Scientist: The target is a phage protein from Pseudomonadota, possibly a single domain of it. The site is a patch of strands and neighboring loops.

The target sequence is: MDRNTAFTDGELFGVPCEAGAVIDAGHVVCVNAAGFAIAGTPAADNTVIGVSDDVADNTGGAQGACLVMVRRNKAFALDNDTAAPVTQALVGKDCYLLDSHTVTSTDNSKANPVAGRVLCVSPEDGVLVLIG

The starting minibinder, 86 residues long, is: GSNEIRLYLVKAPFRRKVSKKEAKALIEAARKAVAKIPFARAIQVQVGASGRNLFVLLTGRLNDIAEAFERFTKKHGLKRPEIYRQ

The two are predicted to dock like this:
Amino acid sequence: MDRNTAFTDGELFGVPCEAGAVIDAGHVVCVNAAGFAIAGTPAADNTVIGVSDDVADNTGGAQGACLVMVRRNKAFALDNDTAAPVTQALVGKDCYLLDSHTVTSTDNSKANPVAGRVLCVSPEDGVLVLIG
Amino acid sequence: GSNEIRLYLVKAPFRRKVSKKEAKALIEAARKAVAKIPFARAIQVQVGASGRNLFVLLTGRLNDIAEAFERFTKKHGLKRPEIYRQ
């Protein structure tokens, strides 16, 4: 059965923050297992959803008390891990989250979530990563 | 189309960083502006913690929201509003 599926371009979304979460602007954002936003942190149950458009500060706030505005469907320039760098061989393939501003070439035995698809690797500019 | 009530996120960047007092005043002004839009309802109004952007999550008709926030941003010296359907 065909259906008329509504769509949006998915470029900027308000996502409710985890209790007490602080997410700096321009940082990778994860949702945790409960679906609430935290600063990009590698953990098996965390999922990368985009990059924060502004600072979100839920210090002292309950779960969902503020939103982080998450930019998606863009290519972002992120830092490259020095220990396990994303190399030219990974262009067109996945890279993985090391921290809220850094990607790595390894999923670290599935502890590091996928950050996005590698578009470009540059010694000066890090890694251009498509997220979304 | 544009007559349907949908969920939107409005982003209005500031021309300069605002103080917490200014942010509170802008939040209050934005809530009042939404209250004047027929069939609209504010769900969340916040200034980003950087002090550089107003964000308004609201339901309403796209054309009414766009017109109201074009007037609002000009009145308060903000940059042109961006509207994102959720």

How do they meet?

Colleague: The binder's strands cover the target's hydrophobic L12, L67 and M69. A binder loop lies by the target's D54 and V55, and the binder's tail runs along target residues T8 to G14. All structures and binding changes here come from computational prediction, and none is measured.

Scientist: Binder K11 forms a salt bridge with target D53, close to the like-charged R71. Binder Q44 rests against target L67, and E82 grazes target R71. Does K11V+Q44R+E82D improve recognition?

Colleague: No, predicted recognition worsens sharply, and no reliable binding arrangement emerges. Valine cannot keep the salt bridge, which may matter, though any of the substitutions could contribute.

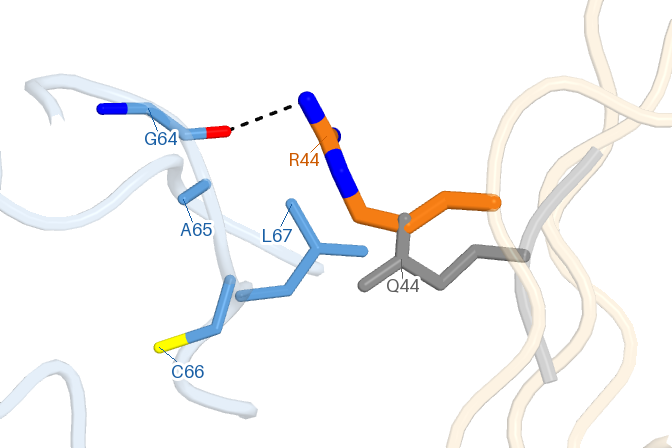
Q44R is shown by target A65, C66 and L67, with the old side chain gray, the new one orange and target residues blue. The close-ups each come from a single predicted structure, whose polar contacts are dashed; the description keeps to bonds found in a majority of the models.

Scientist: Binder A49 makes a backbone hydrogen bond with target V55, N53 bonds to target D54, and F55 lies against target D54 and M69. Is binding stronger or weaker with A49R+N53Q+F55W?

Colleague: Much weaker, by prediction, with the binder's placement uncertain. Every replacement is larger, so crowding around target D54 is plausible.

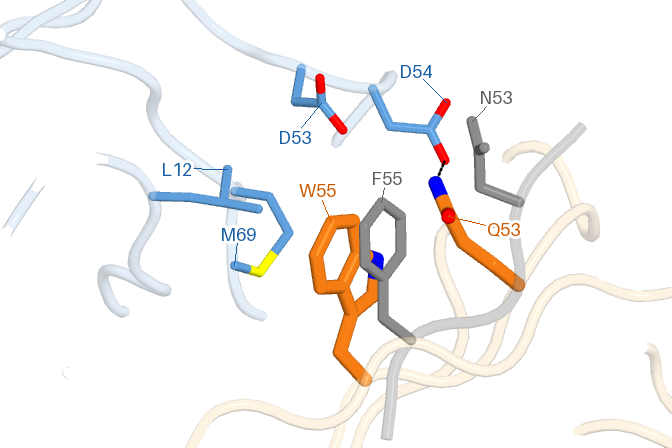
F55W and N53Q appear with target L12, D53, D54 and M69.

Scientist: Would K11I+Q44I+A49L hurt how the binder sticks? The original residues meet target D53, L67 and V55, respectively.

Colleague: Yes, it's predicted to hurt badly, leaving no dependable complex. Extra hydrophobic surface apparently fails to make up for polar groups such as the lysine's charge.

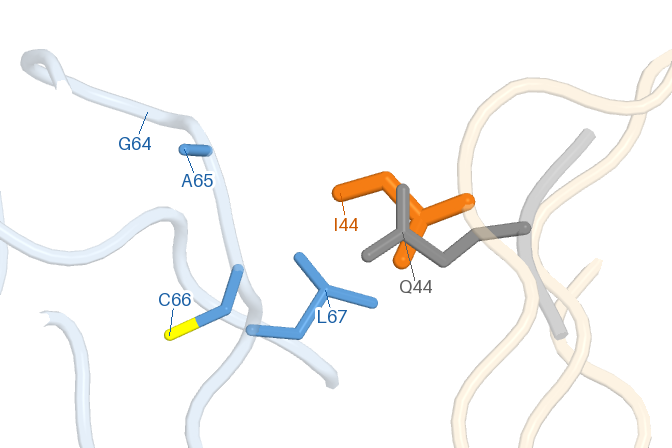
Q44I is drawn beside target A65, C66 and L67.

Scientist: In the binder's loop, G48 brushes target D54 and V55, A49 pairs with that valine's backbone, and S50 hydrogen-bonds to the aspartate. With G48R+A49Y+S50R, is the complex more or less stable?

Colleague: Less stable, as modelled. R48 bonds to the target's D57 backbone, R50 forms a salt bridge with target D24, and both touch target V55. The binder's R52 and N53 backbones now bond to target D54. But Y49 has no lasting contact, and binder Q46 leaves target M69. The new contacts seem not to repay the loss of the original loop fit.

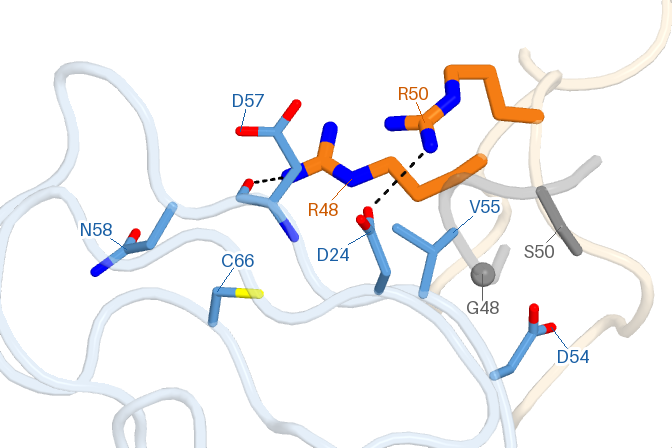
S50R and G48R are shown with target D24, D54, V55 and D57.

Scientist: Binder L9, on the first strand, nestles against target L12 and M69, while A49 meets target V55 and R85 meets target T8. Does L9S+A49Y+R85Q improve recognition?

Colleague: No, computed recognition is far worse, with no trustworthy placement. Small, polar serine probably covers the hydrophobic patch poorly, although its effect isn't isolated.

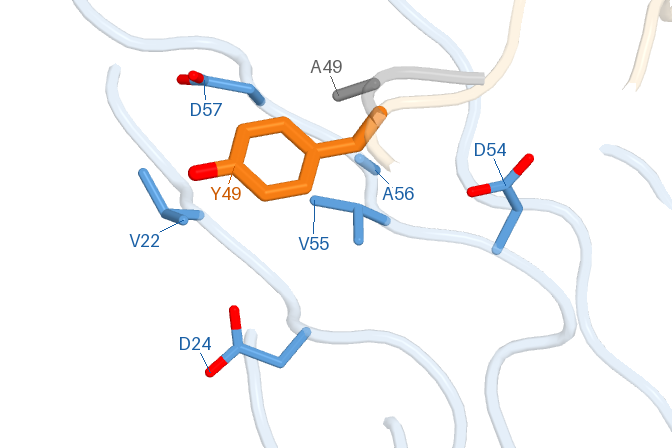
A49Y is overlaid on the earlier design's pose, near target D54, V55 and D57.

Scientist: Binder Q44, on the second strand, touches target L67. E67 and H76, on the binder's second helix, have no regular target partner. Stronger or weaker binding with Q44K+E67D+H76Y?

Colleague: Stronger in the prediction, so this becomes the working design. K44 still lies along target L67 and adds a hydrogen bond to the target's A65 backbone, while binder Q46 loses its packing with target M69. Lysine's hydrocarbon stem and donor tip may suit this spot. The helix substitutions make no lasting contact but could act indirectly.

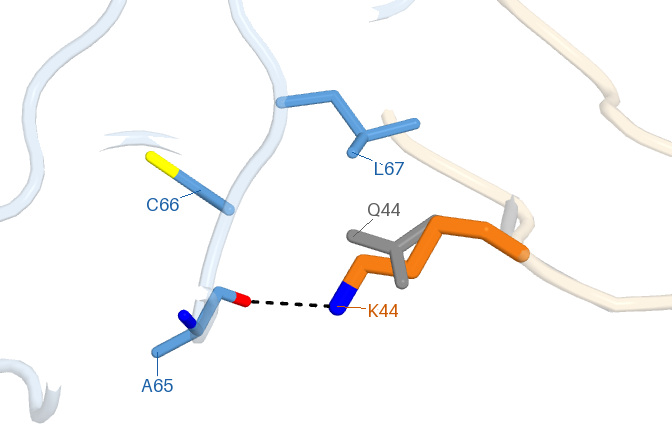
Q44K appears alongside target A65, C66 and L67.

Scientist: Binder Q46 bonds to the target's L67 backbone, and G48 skims target D54 and V55. The terminal Q86 bonds to the target's backbone at L12 and G14 and touches F13 between them. Would Q46Y+G48N+Q86Y hurt?

Colleague: Yes, expected binding falls steeply, and the contacts become uncertain. Tyrosine probably cannot reproduce the way glutamine's amide pairs with exposed backbone.

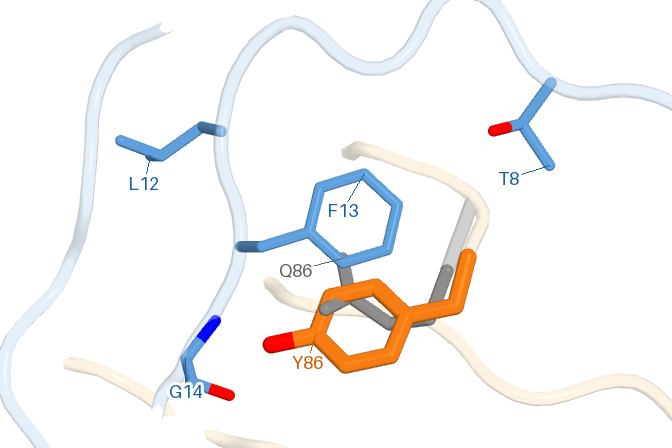
Q86Y is laid onto the earlier design's pose beside target L12, F13 and G14.

Scientist: Binder S50 and N53 hydrogen-bond to target D54, and F55 covers target D54 and M69. Would S50N+N53R+F55L make the complex more or less stable?

Colleague: Far less stable, according to the prediction, which finds no convincing arrangement. Longer side chains at binder positions 50 and 53 may spoil the bonding geometry around the aspartate.

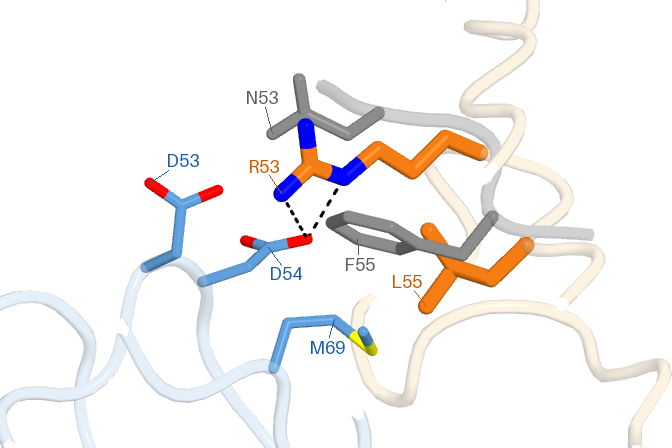
F55L and N53R are drawn with target D53, D54 and M69.

Scientist: Binder A49 pairs with target V55, and L57 just reaches target L67. Binder Y84 lies against target E11 and L12 and bonds to target R71. Does A49D+L57T+Y84Q improve recognition?

Colleague: No, predicted recognition drops greatly, without a clear binding position. D49 would bring negative charge near target D54 and D57, and losing the aromatic ring could cost packing too.

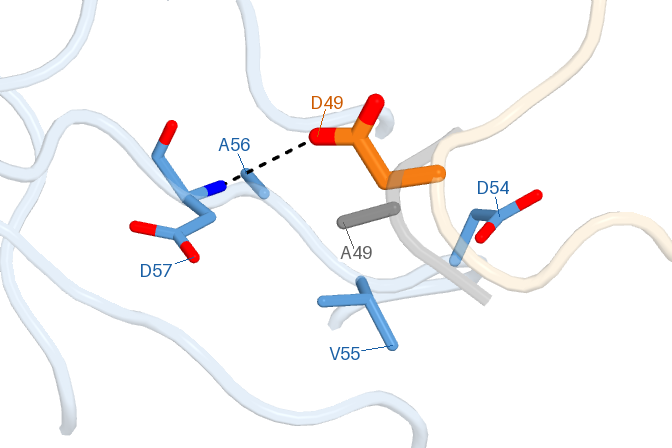
A49D is shown near target D54, V55 and D57.

Scientist: Binder K44 meets target A65 and L67, F55 covers target D54 and M69, and the loop residue R80 has no consistent partner. Is K44H+F55Y+R80K stronger or weaker?

Colleague: Stronger, as computed, and it becomes the working design. Y55 keeps the ring's packing and adds a hydrogen bond to target D53. H44 retains target L67 but loses A65, binder Q86 loses its bond to target G14, and K80 remains unengaged. The tyrosine hydroxyl might outweigh those losses, but it isn't tested alone.

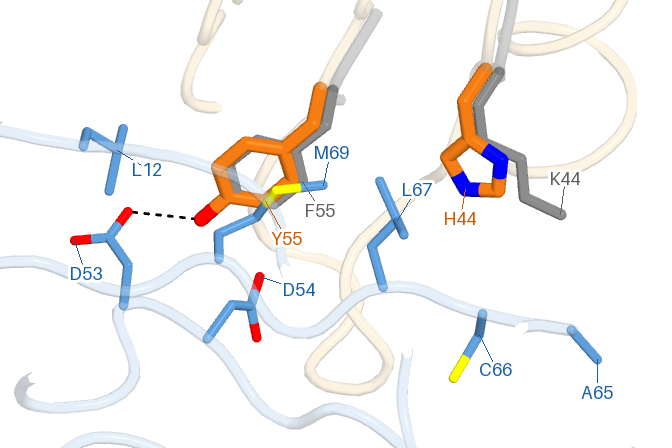
F55Y and K44H appear with target D53, D54, A65, L67 and M69.

Scientist: Now binder H44 touches target L67, G48 grazes target D54 and V55, and Y55 engages target D53, D54 and M69. Would H44K+G48S+Y55M hurt?

Colleague: No, it's predicted to help, and this is the new working design. K44 regains the target's A65 backbone, S48 hydrogen-bonds to target D54, and M55 settles against target L67 and M69. Binder K11 gains packing with target M69, and Q46 with target C66 and L67. The tyrosine's bond goes, as do the backbone bonds from binder A49 and S50. Flexible methionine may let the strands fit more closely while serine secures the loop.

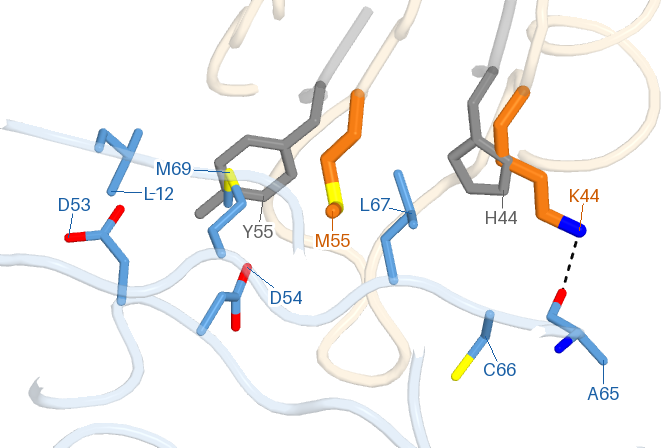
Y55M and H44K are shown with target D53, D54, A65, L67 and M69.

Scientist: Binder S50 bonds to target D54, R85 uses its backbone to bond to target T8, and Q86 holds the target's backbone at L12 and G14. More or less stable with S50M+R85M+Q86F?

Colleague: Much less stable in the model, which cannot place the binder reliably. Methionine and phenylalanine lack the polar groups of S50 and Q86, a likely cost.

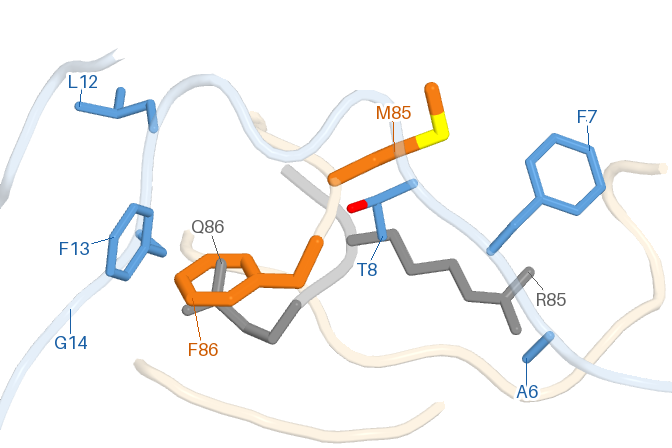
Q86F and R85M are drawn by target T8, L12, F13 and G14.

Scientist: On the binder's third strand, N53 meets target D54 and M69, M55 covers target L67 and M69, and L57 also touches that leucine. Does N53D+M55R+L57Q improve recognition?

Colleague: No, expected recognition is much poorer, with no well-defined complex. The new aspartate could repel target D54, while arginine and glutamine would put polar groups over a hydrophobic patch.

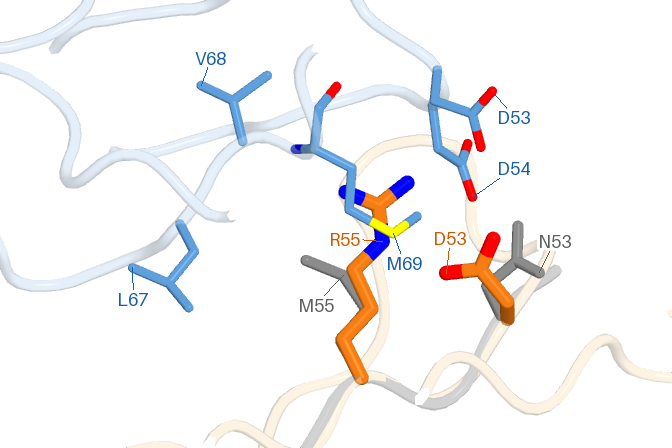
N53D and M55R are superimposed on the earlier design's pose near target D53, D54, L67 and M69.

Scientist: Binder A49 now only brushes target V55 and D57, while N53 bonds to target D54 and R85 lies against target T8. Stronger or weaker with A49M+N53R+R85H?

Colleague: Far weaker, by prediction, and the new contacts are unclear. Both designs containing N53R fare badly, hinting that a short amide fits here better than a long, positive side chain, despite the acidic neighbors.

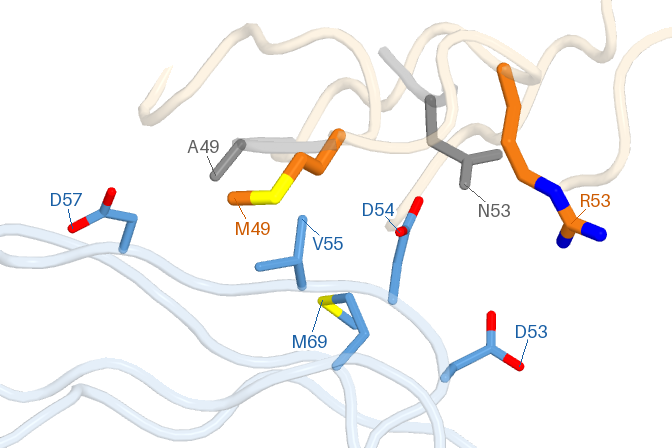
A49M and N53R appear beside target D54, V55, D57 and M69.

Scientist: Binder Q46 lies along target C66 and L67, bonding to the latter's backbone. R85 meets target T8, and Q86 spans target L12 to G14. Would Q46V+R85N+Q86L hurt?

Colleague: Yes, modelled binding suffers heavily, and no placement is convincing. Valine and leucine side chains cannot hydrogen-bond, which again suggests that the glutamines' grip on the target's backbone matters.

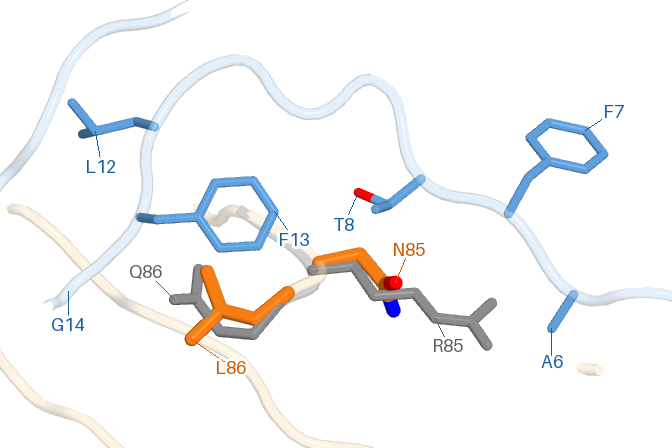
Q86L and R85N are placed on the earlier design's pose by target T8, L12, F13 and G14.

Scientist: Binder K44 meets target A65 and L67, M55 covers target L67 and M69, and K74, on the second helix, has no lasting contact. Is the complex more or less stable with K44Q+M55Y+K74E?

Colleague: Much less stable, as predicted. Q44 keeps the lysine's contacts, Y55 returns to target D53, D54 and M69, and E74 stays unengaged. Binder K11 and N53 lose target M69, while Q46 trades target C66 for M69. These shifts hardly explain so large a drop, especially since Y55 also appears in an improved design. Removing lysines and adding glutamate may be unfavorable against this acidic site.

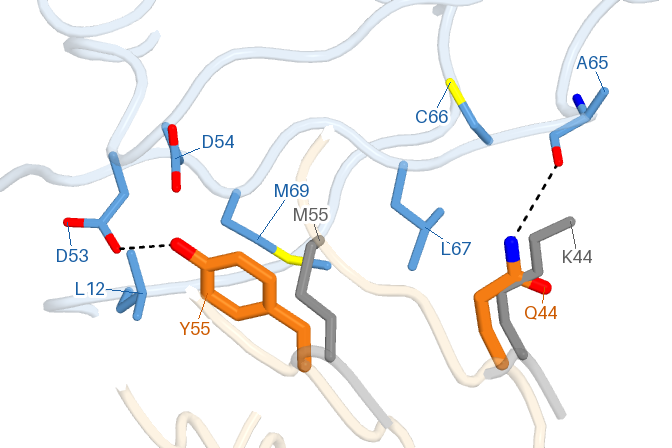
M55Y and K44Q are drawn with target D53, D54, A65, L67 and M69.

Scientist: Which design comes out best overall?

Colleague: The working design reached with H44K+G48S+Y55M. Relative to the start it carries Q44K+G48S+F55M+E67D+H76Y+R80K, with far better predicted binding and a confidently modelled interface.

Its sequence is: GSNEIRLYLVKAPFRRKVSKKEAKALIEAARKAVAKIPFARAIKVQVSASGRNLMVLLTGRLNDIADAFERFTKKYGLKKPEIYRQ

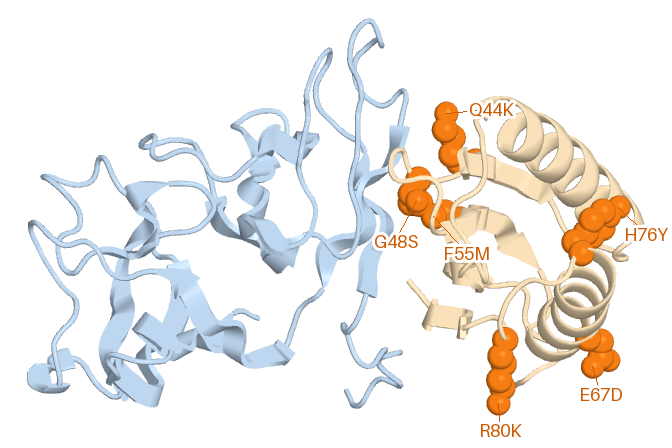
The final complex shows the target in pale blue and the binder in pale orange, with side chains that differ from the start as orange spheres.

Scientist: So what does this target want from a binder?

Colleague: The substitutions always come in groups, so individual preferences are inferences. The predictions favor hydrophobic side chains, here binder L9, M55 and L57, over target L12, L67 and M69, with the binder's aromatic Y84 alongside. Binder position 55 also accommodates phenylalanine or tyrosine.

Around that center, they favor binder K11 facing target D53, and short, neutral hydrogen-bond donors at binder positions 48, 50 and 53 surrounding target D54. Binder K44, Q46 and Q86 supply polar tips for the target's exposed backbone, and R85 lies against target T8.

They disfavor bulky residues in the binder's 48 to 50 loop, hydrophobic or aromatic replacements for K11, Q46 and Q86, strongly polar side chains over the hydrophobic center, and probably added negative charge.